The target is a Knr4/Smi1-like domain-containing protein from Actinomycetes.

Target sequence: MSGVDSVRELVELIESNPDECNFTGGLSEEDITRAEAELSTTFPPSYRLFIAELGSCEAGGVEIMGVNRTPKGGERLRGTVSATLEAREDERFPSHLLVIEYDGMGGLISLDNSQRNEDGEYPVVAWDPGSEARGGPERLGEDFGTYALHRCRVGLR

Starting minibinder sequence: MDYLVVNVNGKEYKVPYEDLKYEVDLETVEITPRRYKKVPYFNLKIGLIDDKDAIVIYNYEIEGDKLKLLSAHYFE

Structure prediction before any mutation:
């Protein structure tokens, strides 16, 4: 199943479980393009769809960062935008990673835009300050969509 | 004032302030009507006075004139 198809399933999962799931609301094409510009990146197709449909989401306590605007016409973009820019203040953090989830132990689960596949998707990796000493961050998944769907299903169990 | 009045598809409902658990910014209220397995609910999106970057999402089930809080989540 493609990463994009997995996000379509994730949208259904989140929207059909309002007692255990939440989301911040989808963003316009203009705001998504602005988020890409602020991070100097191009979002992969499954992540772009996720942001457009949900913004950011939460499932059973598992939070997956997309992009969300500050309230009441606020001009700042949050989620991966704020998390990634904050992570980039640490010189050990690779600038090509996009943060999508905190692991709760100081690790940053991220999209690695240096390893784009044929579908334009990026692998999901786990980074922490010790990652370079271990030969690089650990690969967790082939693309955002399949990772996020699995992660949220586990959160709901 | 024990409640926040919200409008969902032309009908008013009362959200108890006790449900909100934060110092919410009443000027940031956004309501999105939704359905789950044909049961009506709405998404209340609201900001905080003390943290202008934060958003809290509340999902409320509509049962006639009554509301049932389904879930809430704080997004930073």
């Amino acid at each position: 199943m493609s990463g994009v198809d997995s996000v379509r399933e994730l949208v259904e999962l989140i929207e059909s479980n309002p007692d255990e799931c939440n989301f911040t609301g989808g963003l316009s094409e203009e705001d998504i393009t602005r988020a890409e510009a602020e991070l100097s990146t191009t979002f992969p197709p499954s992540y772009r769809l996720f942001i457009a449909e949900l913004g950011s989401c939460e499932a059973g306590g598992v939070e997956i960062m997309g992009v969300n605007r500050t309230p009441k016409g606020g001009e700042r973009l949050r989620g991966t935008v704020s998390a990634t820019l904050e992570a980039r203040e640490d010189e050990r953090f690779p600038s090509h990673l996009l943060v999508i989830e905190y692991d709760g132990m100081g690790g940053l689960i991220s999209l690695d835009n240096s390893q784009r596949n044929e579908d334009g998707e990026y692998p999901v990796v786990a980074w922490d300050p010790g990652s370079e000493a271990r030969g690089g961050p650990e690969r967790l998944g082939e693309d955002f969509g399949t990772y996020a769907l699995h992660r949220c299903r586990v959160g709901l169990r | 004032m024990d409640y926040l009045v919200v409008n969902v598809n032309g009908k008013e409902y009362k959200v108890p302030y006790e449900d909100l658990k934060y110092e919410v910014d009443l000027e940031t209220v956004e309501i999105t009507p939704r359905r789950y397995k044909k049961v009506p609910y709405f998404n209340l999106k609201i900001g905080l006075i003390d943290d202008k970057d934060a958003i809290v999402i509340y999902n409320y089930e509509i049962e006639g004139d009554k509301l049932k809080l389904l879930s809430a989540h704080y997004f930073e």

All structures and binding outcomes described here are computer predictions rather than measurements.

## Mutant 1

Asn59Leu has a strongly negative predicted effect relative to the starting binder, which is the first parent sequence. Binder Asn59, on strand 5, rests against target Pro18 and hydrogen-bonds to target Asn22 and the backbone of Pro18 and Cys21. Leucine is similar in size, but its side chain cannot form these bonds, which probably explains why the mutant has no reliable placement on the target.

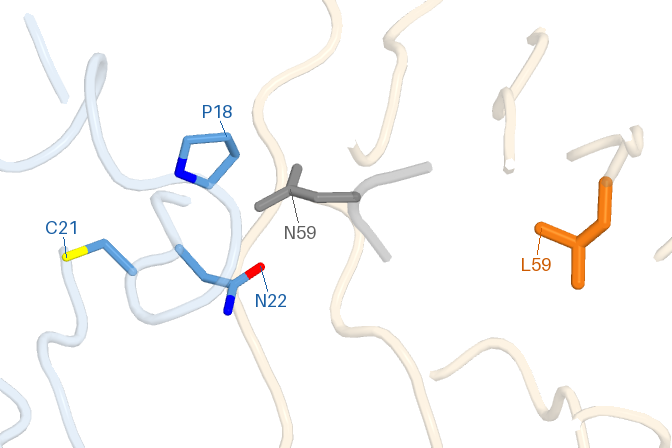
Asn59Leu overlaid on the parent pose near target Pro18, Cys21 and Asn22, with the old side chain gray, the new one orange and target residues blue. Dashes in these pictures mark polar contacts in a single prediction; the description keeps to bonds found in a majority of the models.

## Mutant 2

For Tyr41Ile, Asn59Tyr and Ser71Leu together, the predicted effect is strongly negative. The original side chains all hydrogen-bond to the target backbone, at Glu15, Pro18 or Cys21. Binder Ile41 makes no lasting contact, while Tyr59 and Leu71 only lean against the target's Pro18–Asn22 stretch. Nonpolar contact appears to be a poor substitute for hydrogen bonding here, although the three contributions cannot be separated.

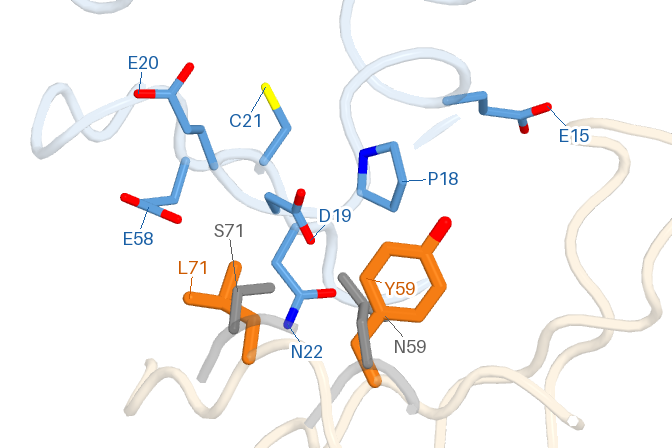
Ser71Leu and Asn59Tyr beside target Pro18, Asp19, Glu20, Cys21 and Asn22.

## Mutant 3

Combining Ile57Phe, Asn59Ser and Leu70Tyr gives a large negative predicted effect. In the parent sequence, Ile57 lies against target Asn22 and Thr24, and Leu70 against target Pro18 and Asp19. The mutant cannot be positioned with confidence. Serine may be too short to reproduce the bonds of binder Asn59, and the added rings may crowd their neighbors.

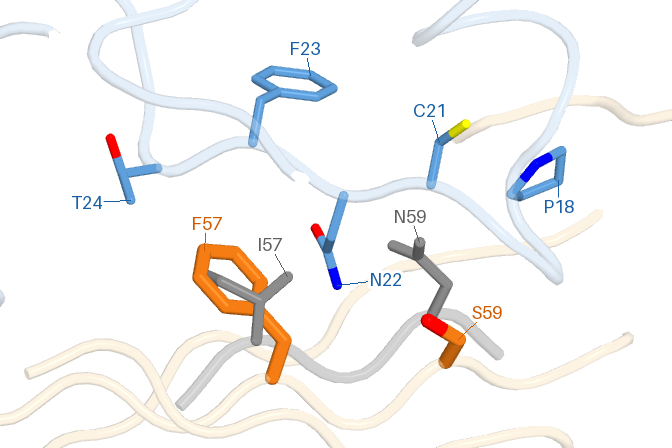
Ile57Phe and Asn59Ser with target Pro18, Cys21, Asn22 and Thr24.

## Mutant 4

The predicted effect of Phe75Thr is strongly negative. Binder Phe75, on strand 6, covers a target patch formed by Asn22, Phe23, Thr24, Ser56, Cys57, Glu58 and Glu63. Threonine only grazes target Thr24 and Asn68, and binder His73 loses its hydrogen bond to target Glu63. The ring therefore seems both to bury surface and to help position its neighbor.

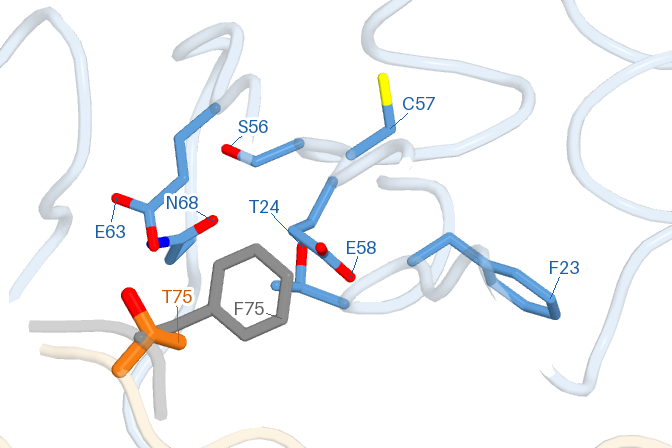
Phe75Thr among target Thr24, Ser56, Cys57, Glu58, Glu63 and Asn68.

## Mutant 5

Tyr17Lys, Leu20Phe and Phe75Leu jointly have a strongly negative predicted effect. Binder loop positions 17 and 20 make no consistent target contact before or after mutation. Leu75 gives up most of the phenylalanine's patch, and binder Ser71 and His73 lose their bonds to target Asn22 and Glu63, respectively. The resemblance to Phe75Thr suggests that this site needs a broad, flat side chain as well as hydrophobicity.

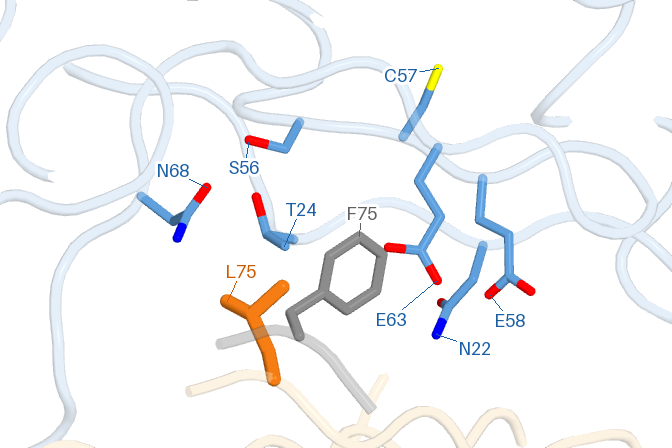
Phe75Leu with target Asn22, Thr24, Ser56, Glu58, Glu63 and Asn68.

## Mutant 6

With Thr28Ser, Asp53Lys and Ile57Val, the predicted effect is sharply negative, and no dependable binding pose emerges. Binder Asp53 forms salt bridges from its loop to target Arg76 and Arg78, so lysine would be expected to turn attraction into repulsion. The other mutations each remove a methyl group, possibly loosening binder position 28 against target Pro71 and Lys72, and position 57 against target Asn22 and Thr24.

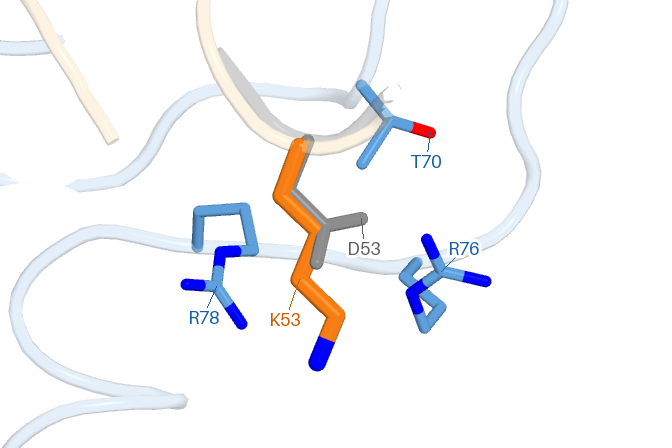
Asp53Lys superimposed on the parent pose beside target Thr70, Arg76 and Arg78.

## Mutant 7

Tyr41His, Phe42Tyr and His73Phe produce a large negative predicted effect. Binder His41 still meets target Pro18 but lacks tyrosine's bond to the Glu15 backbone. Binder Phe73 likewise stays against target Asn22 and Glu58 but cannot hydrogen-bond to Glu63. Position 42 makes no sustained contact, and binder Arg34 loses its salt bridge to target Glu15. The combined loss of polar interactions is a plausible cause.

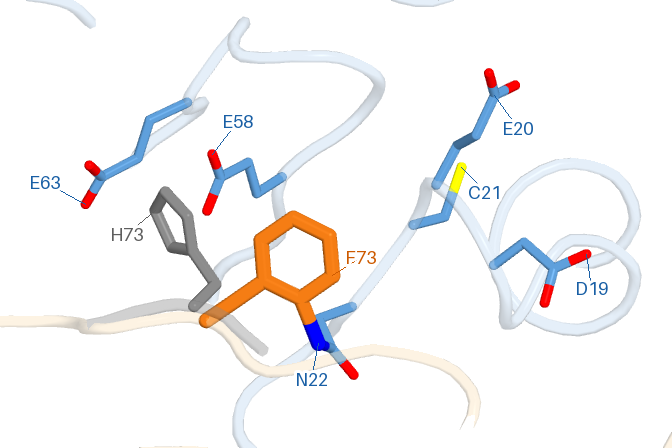
His73Phe near target Asn22, Glu58 and Glu63.

## Mutant 8

Asn43Met has a positive predicted effect. On binder strand 4, asparagine scarcely reaches target Phe23, whereas methionine settles against it. A longer, flexible, nonpolar side chain suits an aromatic surface, and this added contact probably accounts for the gain. Met43 is carried forward in the parent sequence.

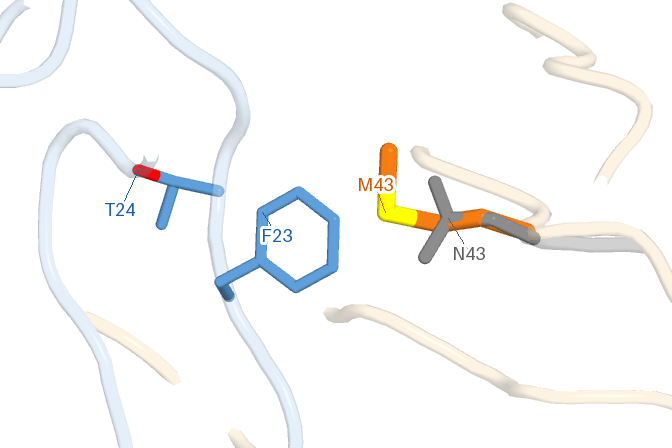
Asn43Met beside target Phe23 and Thr24.

## Mutant 9

Adding Glu27Leu, Lys45Glu and His73Asp to the new parent sequence has a strongly negative predicted effect and leaves the pose uncertain. Binder Glu27 only brushes target Lys72 in the parent, but Lys45 bonds to the target Thr24 backbone and His73 to target Glu63. Glutamate cannot replace lysine as a hydrogen-bond donor, and Asp73 would probably be repelled by target Glu58 and Glu63.

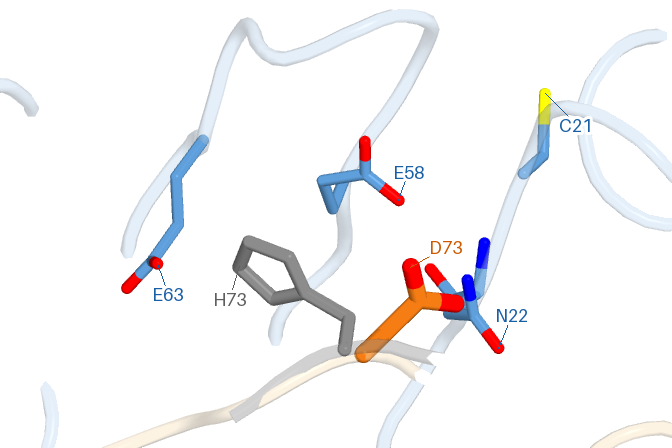
His73Asp overlaid on the parent pose near target Asn22, Glu58 and Glu63.

## Mutant 10

For Lys52Leu, the predicted effect is essentially neutral, and the mutation is not kept. Either residue in this binder loop makes only glancing contact with target Thr70, Pro71 and Arg76. Removing the positive charge without adding an interaction appears to matter little.

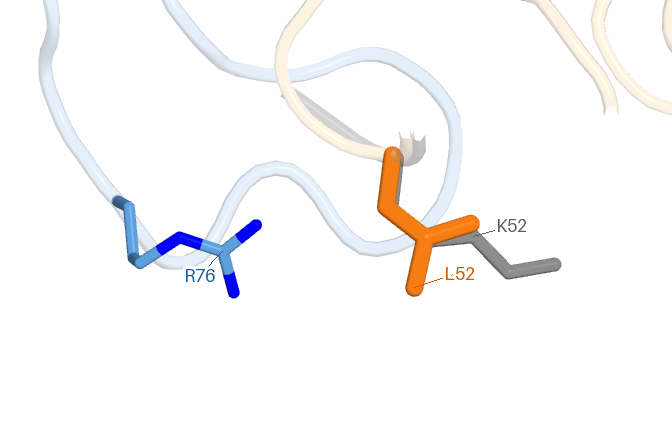
Lys52Leu next to target Arg76.

## Mutant 11

Lys52Glu, Ile55Phe and Glu76Arg together have a roughly neutral predicted effect. Binder Glu52 gains a salt bridge to target Arg76, and Phe55 extends its contact from target Pro71 to Thr24 and Asn68. The binder's terminal residue, now Arg76, keeps its backbone bond to target Arg78 but brings a like charge close to it. Gains and costs may cancel, and the parent sequence is unchanged.

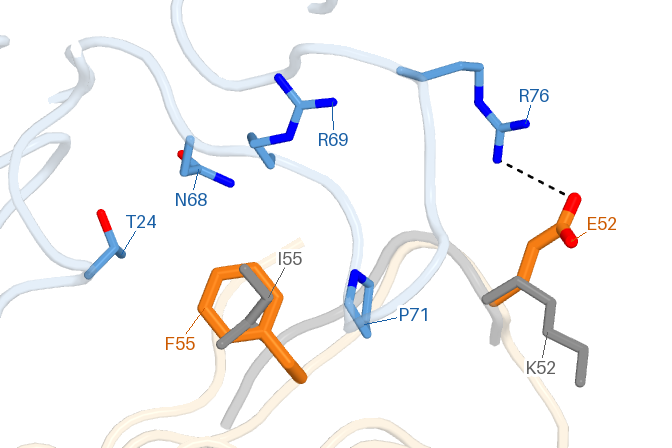
Ile55Phe and Lys52Glu with target Thr24, Asn68, Pro71 and Arg76.

## Mutant 12

The predicted effect of Tyr41Ser, Gly47Ile and Asp53Glu is strongly negative, with no well-defined pose. Serine removes the ring that rests on target Pro18, and isoleucine adds bulk to a binder loop near target Pro71. Glutamate preserves the charge of binder Asp53 but may misalign its salt bridges to target Arg76 and Arg78. Any of these could contribute.

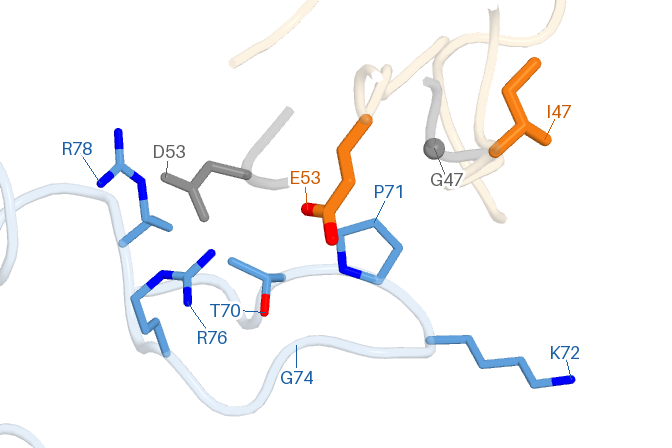
Asp53Glu and Gly47Ile superimposed on the parent pose near target Thr70, Pro71, Arg76 and Arg78.

## Mutant 13

Glu27Asp has a negligible predicted effect and is not adopted. Both acids sit at the fringe of the interface, hardly reaching target Lys72, so shortening this binder loop side chain apparently disturbs little.

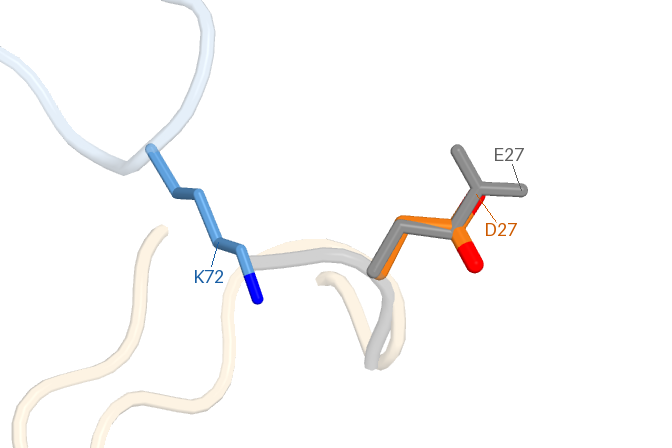
Glu27Asp beside target Lys72.

## Mutant 14

When Tyr36Trp, Lys45Tyr and Leu70Glu are combined, the predicted effect is negative. Binder Trp36, on strand 3, adds a bond to the target Ser16 backbone and contact with Pro18. Tyr45 bonds to the backbone of target Arg69 in place of Thr24. Glu70 loses leucine's contact with target Pro18 and sets an acid beside target Asp19. That repulsion, or the lost Thr24 bond, may outweigh the new contacts.

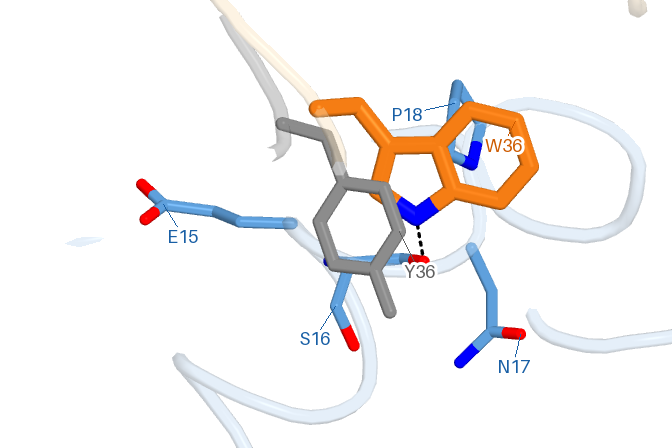
Tyr36Trp with target Glu15, Ser16, Asn17 and Pro18.

## Mutant 15

Arg34Lys, Leu70Tyr and His73Glu have a markedly negative predicted effect, and the mutant finds no convincing pose. In the parent sequence, Arg34 lies along target Glu15 and Phe23, and Leu70 against target Pro18 and Asp19. Glu73 would face the target's acidic Glu58 and Glu63. Repulsion there fits the result with His73Asp, although neither mutation is tested alone.

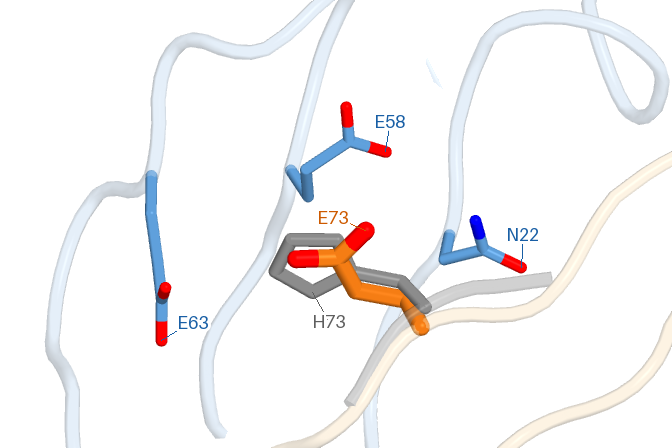
His73Glu near target Asn22, Glu58 and Glu63.

## Mutant 16

For Ile49Lys, Lys52Glu and Glu76Arg, the predicted effect is positive, and all three enter the parent sequence. Binder Glu52 forms a salt bridge with target Arg76, lies against Lys72, and uses its backbone to bond to Thr70 and Gly73. Binder position 49, previously without stable contact, now joins Leu48 in making backbone bonds to target Lys72. Binder Arg76 retains the backbone bond to target Arg78 despite their like charges.

Closer pairing of the binder and target loops probably underlies the gain. Lys52Glu and Glu76Arg also occur in the neutral mutant 11, so the difference could reflect the presence of Ile49Lys, the absence of Ile55Phe, or both.

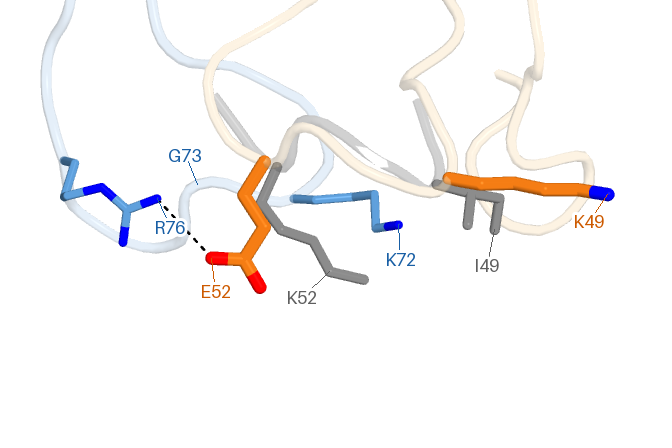
Lys52Glu and Ile49Lys with target Lys72, Gly73 and Arg76.

## Mutant 17

Lys49Glu, Ile57Gln and Ser71Leu give a negative predicted effect. Binder position 49 keeps its backbone bond to target Lys72 despite the charge reversal, and Gln57 gains bonds to target Asn22. However, Leu71 forfeits serine's bonds to target Pro18 and Asn22, and binder Asn59 also loses its bond to Asn22. Disruption of this network is a likely cause, as in mutant 2.

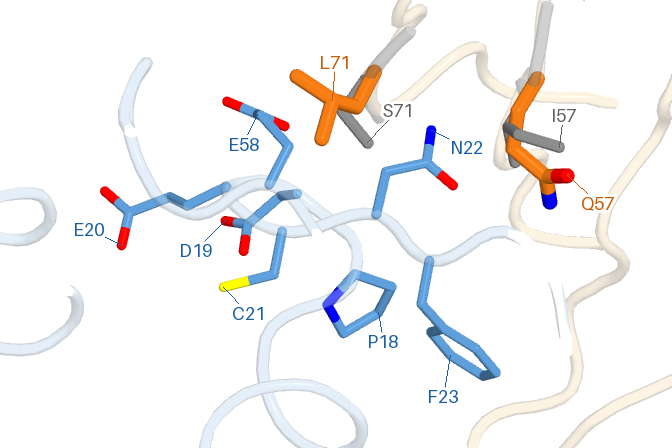
Ser71Leu and Ile57Gln along target Pro18, Asp19, Glu20, Cys21 and Asn22.

## Mutant 18

The predicted effect of Gly47Tyr is negative. Glycine only skims target Pro71, while tyrosine lies against both Thr70 and Pro71. In exchange, target Lys72 loses its contact with binder Thr28 and its bonds to the backbone of binder Leu48 and Lys49. Glycine's small size and flexibility may allow the loop shape that those bonds require.

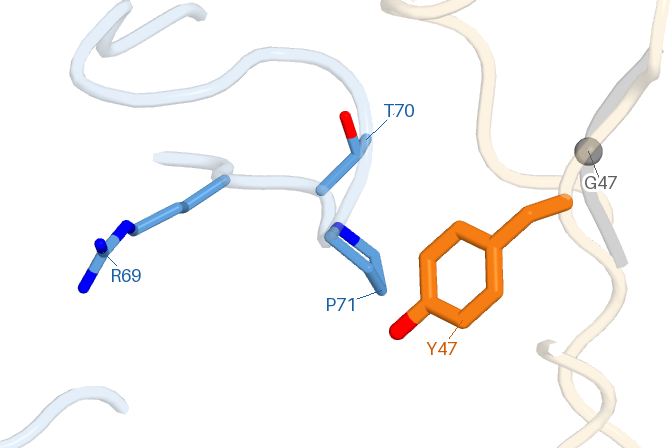
Gly47Tyr beside target Arg69, Thr70 and Pro71.

## Mutant 19

Met43Leu has a negative predicted effect, so methionine is retained. Leucine still contacts target Phe23, but binder Arg34 no longer does. The contacts explain the result only in part; unbranched methionine may share the aromatic surface with arginine more easily.

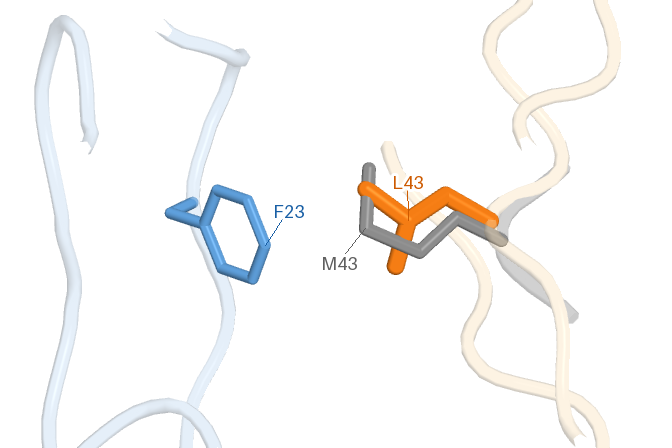
Met43Leu next to target Phe23.

## Final design

The best design is mutant 16, which carries Asn43Met, Ile49Lys, Lys52Glu and Glu76Arg. Relative to the starting binder, their combined predicted effect is strongly positive, and the interface is modelled with confidence.

Final sequence: MDYLVVNVNGKEYKVPYEDLKYEVDLETVEITPRRYKKVPYFMLKIGLKDDEDAIVIYNYEIEGDKLKLLSAHYFR

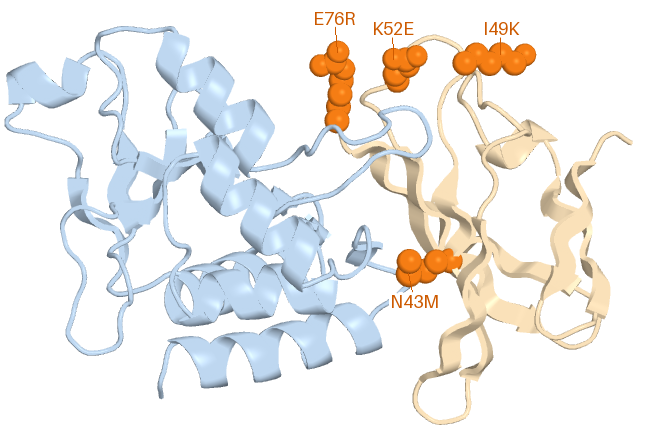
The final complex, with the target pale blue, the binder pale orange and the side chains that differ from the start shown as orange spheres.

## What the predictions favor

The predictions favor phenylalanine at binder position 75, spanning the target strands around Asn22, Cys57 and Glu63, and asparagine at 59, bonding to the target's Pro18–Asn22 stretch. At 43, methionine suits target Phe23 better than asparagine or leucine does. Single mutations support all three preferences. Evidence from combined mutations also favors keeping the hydrogen-bonding side chains of binder Lys45, Ser71 and His73, and the contacts of Tyr41 and Leu70 with target Pro18.

Opposite target Arg76 and Arg78, the favored binder has acids at 52 and 53. Its adjoining loop keeps Gly47 and offers backbone hydrogen bonds to target Lys72.

The predictions argue against replacing the polar residues at binder positions 59, 71 and 73 with hydrophobic ones, shrinking Phe75, or adding bulk at 47. More tentatively, they disfavor acids at 70 and 73 and a positive charge at 53. Added contact appears most useful to predicted binding when it leaves the central hydrogen-bond network intact.